# Tuning a minibinder against a Micrococcaceae BFN domain-containing protein

The target, a BFN domain-containing protein from Micrococcaceae: MIPVSITGVRVELPSTQPVVLVGEIEGNRQIPIWIGAPEASAIAMAQQGIETERPLTHDLFINTLAATGVSIDRVEINRVEGAVFYSSLVLSNGSRIDARTSDALALSLRAGAPVFCDESVMEETGIVPERVDDDVIEDEEKLKEFREFLDTIDPEDFAS

The starting binder, 87 residues long: NNEKVLKKARKTMMKALKMMKKLFKDIDDEMVEKFKKQIDEFLEYIKNKFPGKDFGPEDLFFLKILVQSLFEYLLEEYFEYVKKKKQ

The predicted pose of the binder on its target:
């Protein structure tokens, strides 16, 4: 099992199909996983530390587990068949619960649970992102600044 | 209603474009106008894809993700333009 973390969520245009990127903690490979819009939003909210006034489904799930005295020890991405990724929630009581990888990732962020990927999944689906040429290194700081600005967008301002 | 939400999203996107031009010196006025057209086409596409839908909290966050993704696309176009000028 390879330790991995969620790098981020993107949306492919023009289809508007969300993709979550999951990368090796100690390595350079990433797995692109196609997910649904609700799960993409749940992942992005957790990554940005944004909470809604009322608990959403993934929040409710975590709250329900906590109320029963059970926690998520880890998420495991076990295998891939075609384009379908299979994951498990490994619970503190020893249970292993089958989960869509998108839901498992949204829950992992809320629980602070580590994520692991089977080597076969990384071997089959992992890609090495290409870096920009060396002559654009000075733009890297500007990219970071711009992306941080975009991260400050408050979606509730769209509704006010 | 969805038109009010998208109008406010447009306002935010124009602020982001202004910031993008400030940070990346090779963006000229012609490119800014091209990017404005792409922003307006994008918003029209979203409006037509989700007609009459009320935006809940999850939808508003997804709209933020869409905005971020569009600007990643615009950045890719900018860097391709700069790369071709160097060659």
């Amino acid at each position: 099992m390879i330790p991995v973390s969620i790098t981020g969520v993107r949306v492919e245009l023009p289809s508007t199909q969300p993709v979550v990127l999951v990368g090796e903690i100690e390595g350079n490979r990433q797995i692109p996983i196609w997910i649904g819009a609700p799960e993409a939003s749940a992942i992005a909210m957790a990554q940005q530390g944004i909470e809604t006034e009322r608990p959403l489904t993934h929040d409710l799930f975590i709250n329900t587990l906590a109320a029963t005295g059970v926690s998520i020890d880890r998420v495991e991405i076990n295998r891939v068949e075609g384009a379908v990724f299979y994951s498990s929630l490994v619970l503190s009581n020893g249970s292993r619960i089958d989960a869509r990888t998108s839901d498992a990732l949204a829950l992992s962020l809320r629980a602070g649970a580590p994520v692991f990927c089977d080597e076969s999944v990384m071997e089959e689906t992992g890609i090495v992102p290409e870096r920009v040429d060396d002559d654009v290194i000075e733009d890297e700081e500007k990219l970071k600044e711009f992306r941080e600005f975009l991260d400050t967008i408050d979606p509730e301002d769209f509704a006010s | 209603n969805n038109e009010k939400v998208l109008k406010k999203a447009r306002k935010t996107m124009m602020k982001a474009l202004k910031m993008m031009k400030k940070l990346f010196k090779d963006i000229d006025d012609e490119m800014v106008e091209k990017f404005k057209k792409q922003i307006d086409e994008f918003l029209e596409y979203i409006k037509n894809k989700f007609p009459g839908k009320d935006f809940g909290p999850e939808d508003l966050f997804f709209l933020k993700i869409l905005v971020q993704s569009l600007f990643e696309y615009l950045l890719e176009e900018y860097f391709e333009y700069v790369k071709k000028k160097k060659q």

The binder's third helix lay across the target's strand residue Val11 and the helix carrying Ala44 and Met45. Its first and third helices also met the target's C-terminal stretch, from around Phe146 to Phe158. All structures and outcomes here are model predictions, and experiments might show something different.

Each candidate was built on the template, meaning the best design so far. Mutated positions always belong to the binder.

## M19K

Met19, in the first helix, rested against the target's Phe146 and Phe149. With M19K, predicted binding held steady, and the template was unchanged. Lysine kept both contacts and added a salt bridge to the target's Glu145, so its long stem apparently stood in for methionine without a net benefit.

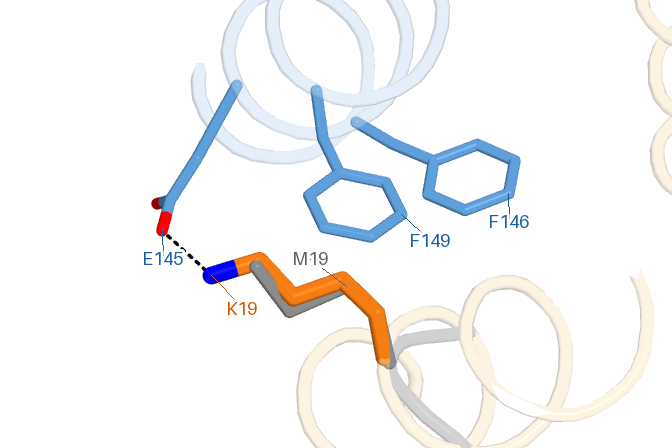
M19K beside Glu145, Phe146 and Phe149, with the old side chain gray, the new one orange and target residues blue. These views use one predicted model apiece and draw its polar contacts as dashes; the discussion ignores those that don't recur across predictions.

## A16S + P57I

Ala16 sat against the target's Phe146, while Pro57, in the third helix, only grazed its Met45. The outcome was a predicted gain in binding, and this became the template. Ser16 made only glancing contacts, but Ile57 reached the target's Glu156, and binder Leu60 and Phe62 gained packing. Replacing proline may have let the helix settle closer, though neither mutation was tested alone.

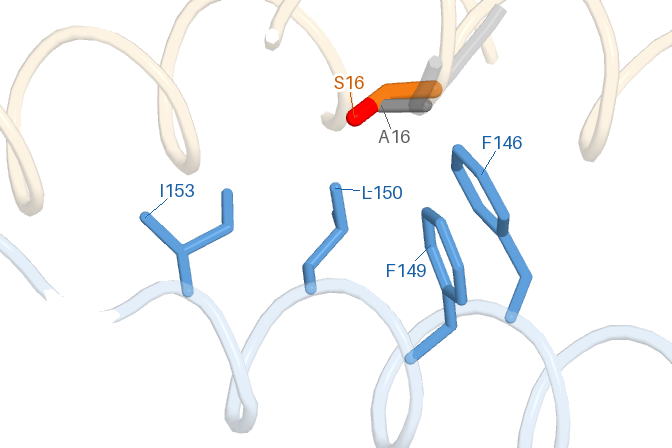
A16S near the target's Phe146, Phe149, Leu150 and Ile153.

## K15V + F24K

Lys15 brushed the target's Phe149, and the loop residue Phe24 lay against its Lys142, Leu143 and Phe146. The pair left the binder neither more nor less potent in the model, and was not kept. Val15 stayed peripheral, while Lys24 traded packing for a salt bridge to the target's Asp139, perhaps an even exchange.

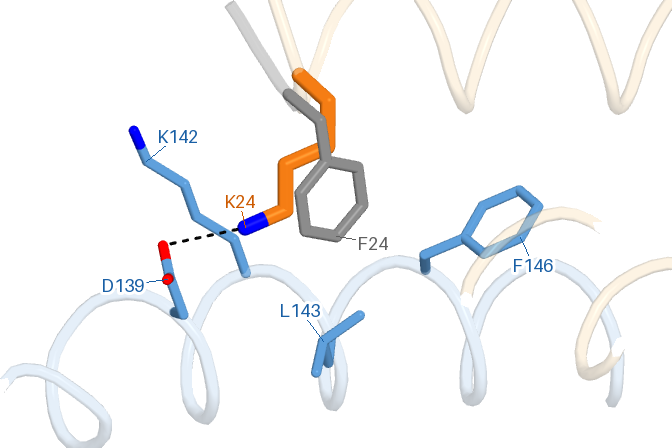
F24K with the target's Asp139, Lys142, Leu143 and Phe146.

## F71M

Phe71, in the third helix, packed against the target's Phe146 and Leu150. F71M was favorable for predicted binding and joined the template. Methionine kept both partners, and its flexibility may have eased the fit. Binder Glu72 gained a salt bridge to the target's Arg10 and Tyr73 reached its Leu13, although binder Phe24 and Phe79 lost some packing.

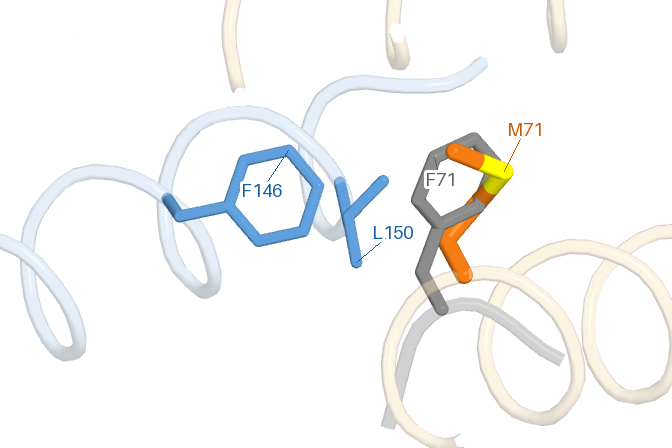
F71M against the target's Phe146 and Leu150.

## S16N + E72F

Ser16 skimmed the target's hydrophobic patch around Leu150, and Glu72 formed salt bridges with its Arg10 and Arg147. This variant was predicted to bind about as well as the template, which stayed. Asn16 met the target's Leu150, and Phe72 covered its Phe146, Arg147 and Leu150. New packing plausibly offset the lost charge pairs.

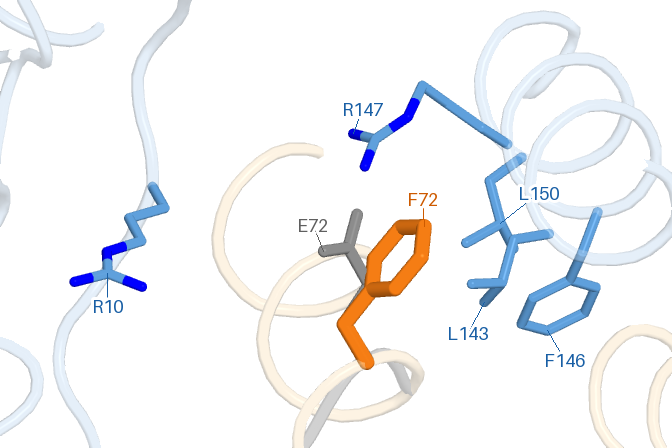
E72F among the target's Arg10, Phe146, Arg147 and Leu150.

## L63F + I65A

Leu63 touched the target's Phe158, while Ile65 nestled between its Val9–Val11 strand and its Ala40 and Ala44. Introducing both mutations loosened predicted binding, so they were dropped. Phe63 still met the same partner, but Ala65 reached only the target's Arg10. A hollow left by the smaller side chain is a likely cause, though the bulkier Phe63 may have contributed.

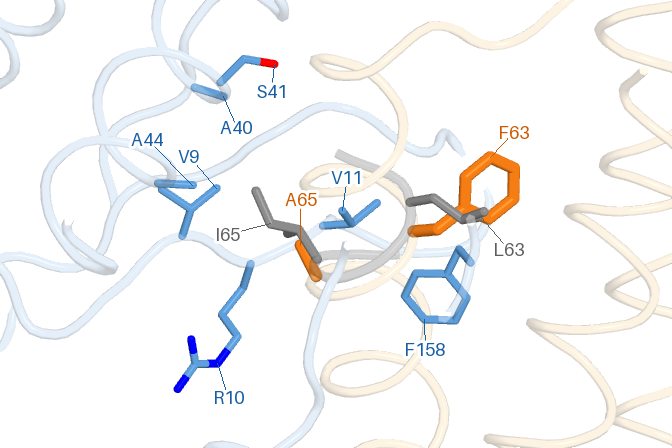
I65A and L63F with the target's Val9, Arg10, Val11, Ala40, Ala44 and Phe158.

## K4R + F61R

Lys4 hardly reached the target's Phe158, whereas Phe61 lay among its Met45, Ile50 and Pro155. The result was a large loss of computed binding, and the template stood. Arg4 remained marginal. Arg61 lost the target's Ile50, and binder Glu58 lost its backbone hydrogen bond to the target's Ser41. Placing a charge in this largely nonpolar pocket was probably costly.

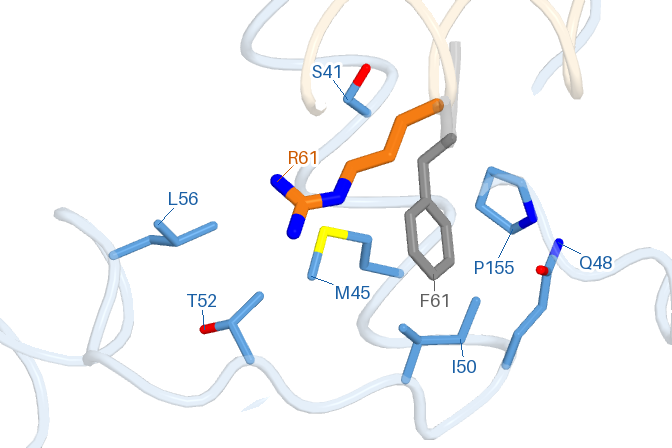
F61R with the target's Ser41, Met45, Ile50 and Pro155.

## M20L + Q68L

Met20 leaned on the target's Phe146, and Gln68 hydrogen-bonded to its Asp151. These mutations left expected binding about the same and were not carried forward. Leu20 kept the same partner, while Leu68 exchanged the hydrogen bond for contact with the target's Leu150, suggesting that the bond was replaceable.

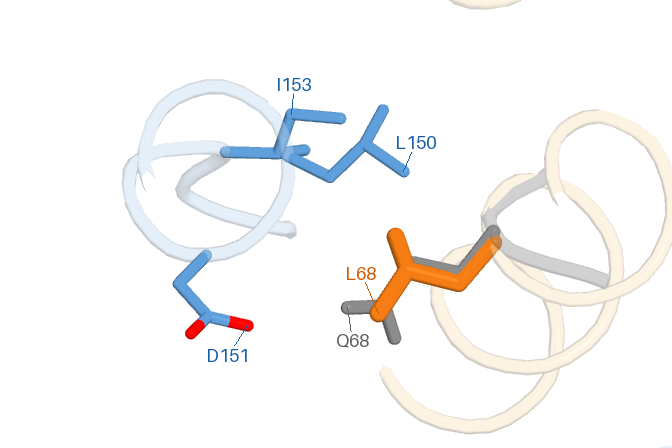
Q68L beside the target's Leu150, Asp151 and Ile153.

## K8R + F61L

Lys8 lay along the target's Phe158 and Ser160, bonding to the latter's backbone, and Phe61 occupied the Met45 pocket. The combination was unfavorable for modelled binding and was set aside. Arg8 reproduced lysine's contacts. Leu61 touched the target's Ser41 and Met45 but missed Ile50 and Pro155, so it may have been too short to span the pocket.

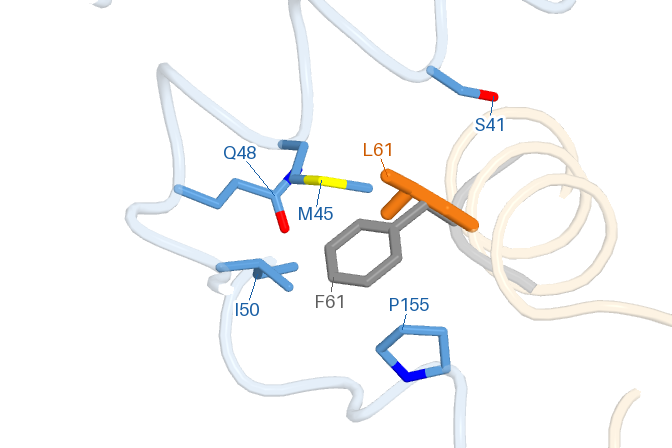
F61L with the target's Ser41, Met45, Ile50 and Pro155.

## F62Y + S69N

Phe62 packed against the target's Val11, Pro18, Ala37 and Ala40, and Ser69 hydrogen-bonded to the backbone of that same valine. Against the template, this variant was predicted to be the weaker binder, and it was discarded. Tyr62 bonded to the target's Thr16 backbone but lost Val11 and a backbone bond to Ser41. Asn69 kept serine's bond. Either enlargement could have disturbed a snug fit.

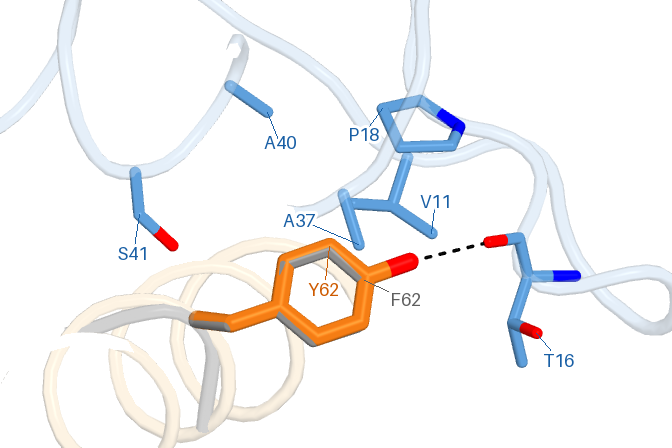
F62Y among the target's Val11, Thr16, Pro18, Ala37 and Ala40.

## L23N + F24L

Leu23 covered the target's Glu145 and Phe146, while Phe24 by now touched only its Lys142. With both replaced, predicted binding loosened, and the template was retained. Asn23 shifted to the target's Lys142, bonding to its backbone, and Leu24 found no stable partner. Removing hydrophobic cover from the target's Phe146 may explain the loss.

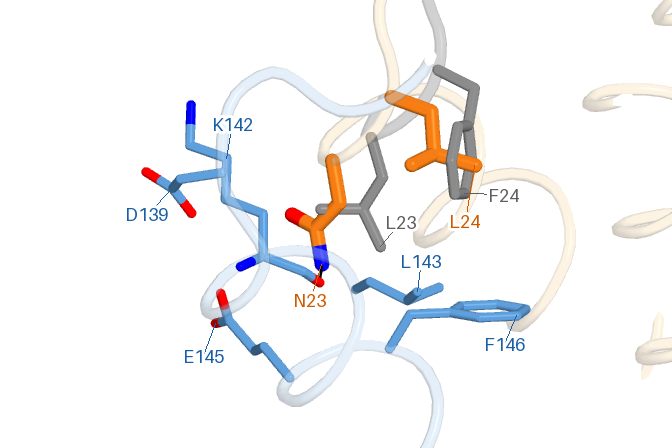
L23N and F24L near the target's Lys142, Glu145 and Phe146.

## L66E + S69H

Leu66 rested on the target's Val11 and Thr16, next to Ser69 and its bond to the Val11 backbone. The outcome was a large predicted loss of binding, and neither mutation was kept. Both new residues still touched the target's Val11, but the Thr16 contact and the hydrogen bond disappeared. A partly buried carboxylate and a bulky ring probably suited this strand poorly.

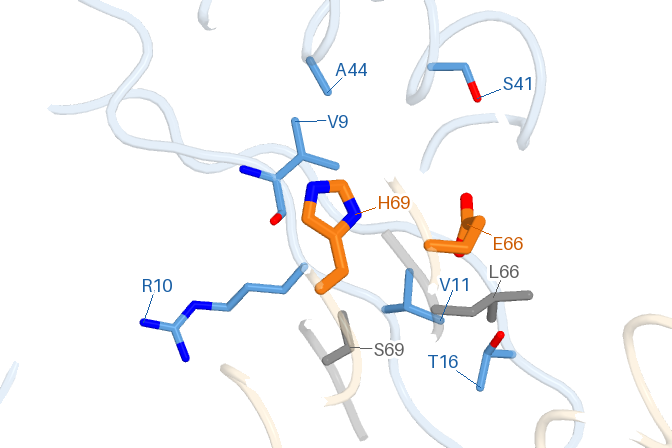
S69H and L66E with the target's Val9, Arg10, Val11 and Thr16.

## F24H + K64I

Phe24 touched the target's Lys142, while Lys64 hydrogen-bonded to its Gln48 and the backbones of Asp151 and Ile153. The pair made the binder less potent in the model and was dropped. His24 kept its contact. Ile64 packed along the target's Ile153–Pro155 and Phe158 but made no hydrogen bonds, which suggests that lysine's link between two parts of the target mattered.

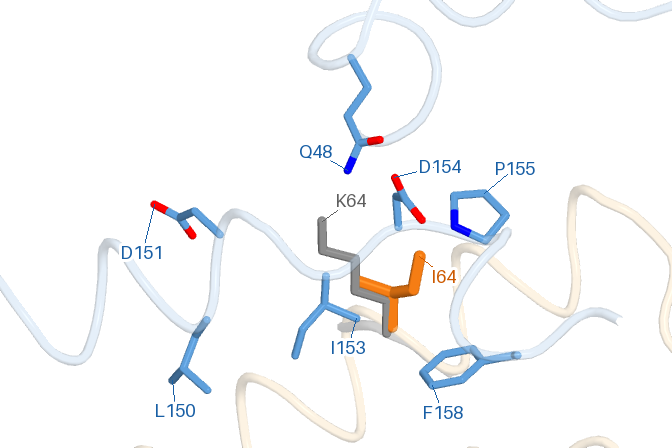
K64I with the target's Gln48, Asp151, Ile153, Pro155 and Phe158.

## K49E + E58D

Lys49, in the second helix, lightly touched the target's Thr16. Glu58 packed on its Leu56 and bonded through the backbone to its Ser41. Together the mutations were unfavorable for predicted binding, leaving the template in place. Glu49 had no lasting contact, and Asp58 kept only the backbone bond. Reversing a charge near this acidic target may have hurt, but the contacts do not settle the cause.

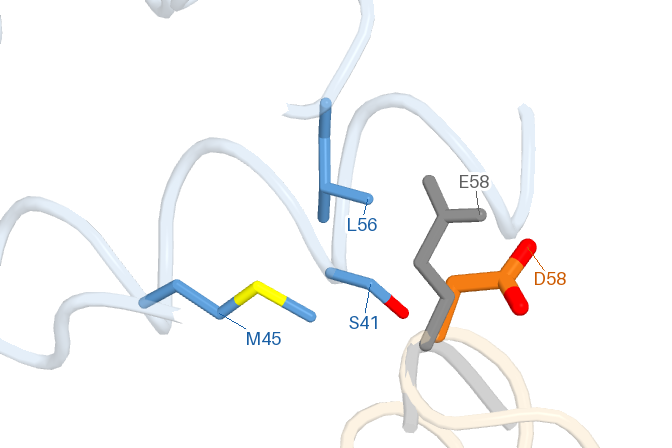
E58D near the target's Ser41, Met45 and Leu56.

## L60H

Leu60 sat against the target's Pro155 and Ala159. The L60H variant was expected to bind more weakly than the template and did not replace it. Histidine kept both partners and added the target's Phe158, while binder Val5 and Phe62 lost some packing. These shifts offer no clear explanation.

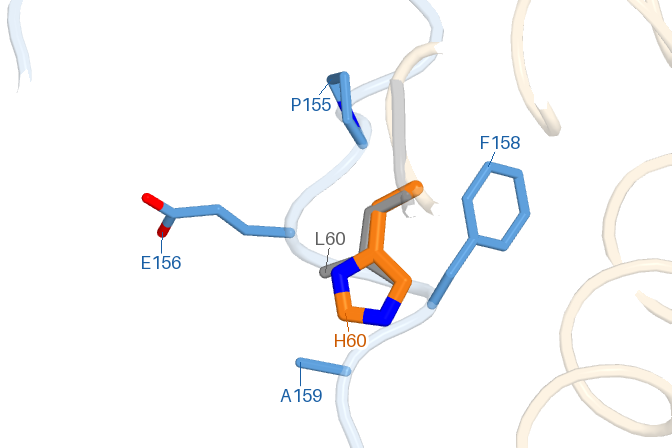
L60H beside the target's Pro155, Phe158 and Ala159.

## E58S + Q68E

Glu58 contacted the target's Ser41 and Leu56, and Gln68 bonded to its Asp151. Introducing this pair left predicted binding steady, so the template remained. Ser58 kept the backbone bond, which needs no particular side chain, and losing the target's Leu56 seemed to cost little. Glu68 put a like charge near the target's Asp151 with no evident net penalty.

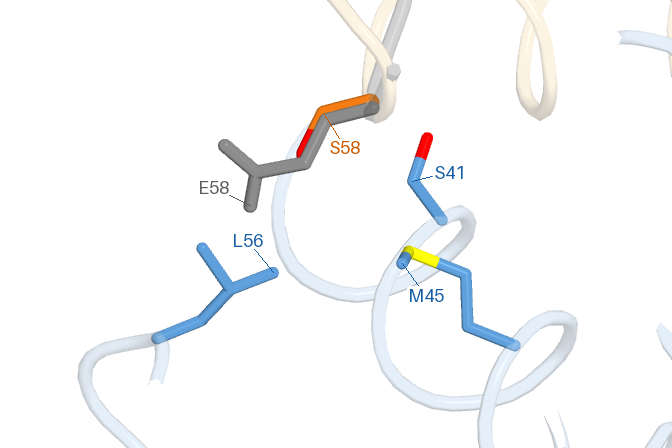
E58S near the target's Ser41, Met45 and Leu56.

## L60H + F61M

Leu60 touched the target's Pro155 and Ala159, and Phe61 its Met45, Ile50 and Pro155. The outcome was a gain in predicted binding, making this the new template. His60 again added the target's Phe158. Met61 kept the ring's partners and also reached the target's Ser41, Ala44 and Gln48.

Because L60H alone had done worse, F61M made the difference, at least alongside histidine. Methionine probably fitted by being uncharged, unlike arginine, and longer and more flexible than leucine.

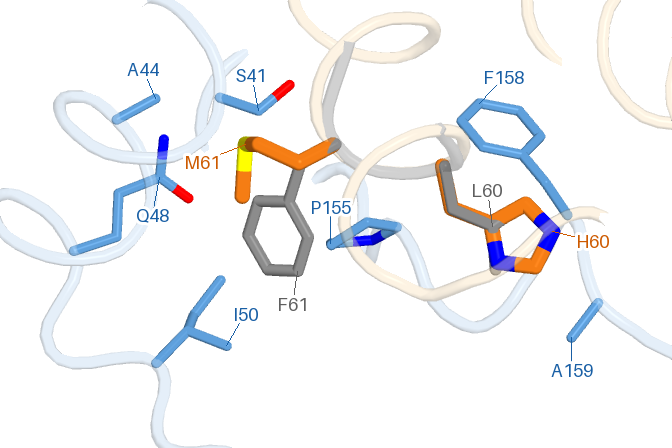
F61M and L60H with the target's Ser41, Ala44, Gln48, Ile50, Pro155 and Phe158.

## The resulting design

The best design carried A16S + P57I + L60H + F61M + F71M. It was predicted to bind far better than the start, with a confidently modelled interface.

Its sequence: NNEKVLKKARKTMMKSLKMMKKLFKDIDDEMVEKFKKQIDEFLEYIKNKFPGKDFGIEDHMFLKILVQSLMEYLLEEYFEYVKKKKQ

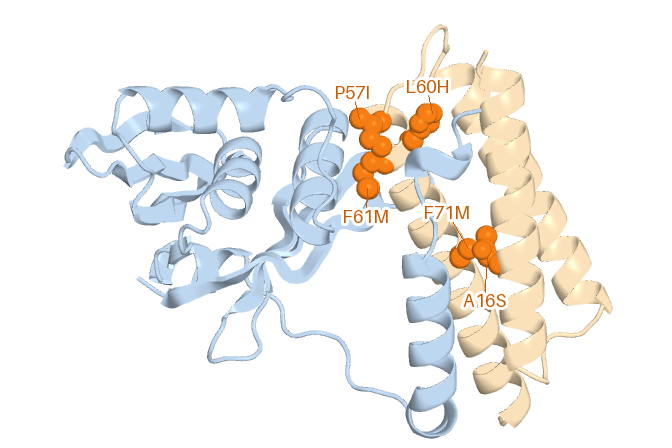
The whole final complex, with the target pale blue, the binder pale orange and side chains that differ from the start as orange spheres.

## What this target wants

The predictions favor a binder anchored by its third helix. Methionine suited position 71, against the target's Phe146 and Leu150, and position 61, alongside His60, in the pocket between the target's Met45, Ile50 and Pro155. Ile57 with Ser16 was also favored.

They also favor keeping binder Phe62, Ile65 and Leu66 as nonpolar cover around the target's Val11 strand, with a small hydrogen-bonding Ser69 beside them. Binder Lys64 appears worth keeping for its hydrogen bonds, and Leu23 for covering the target's Phe146. These preferences come from paired mutations, so individual contributions remain uncertain.

Binder positions 19, 68 and 72 tolerated quite different chemistry, and an extra salt bridge did not guarantee better predicted binding. The changes to avoid are those seen in the weaker candidates: charge at 61 or 66, shorter side chains at 61 or 65, added bulk at 62 or 69, and histidine at 60 without methionine beside it.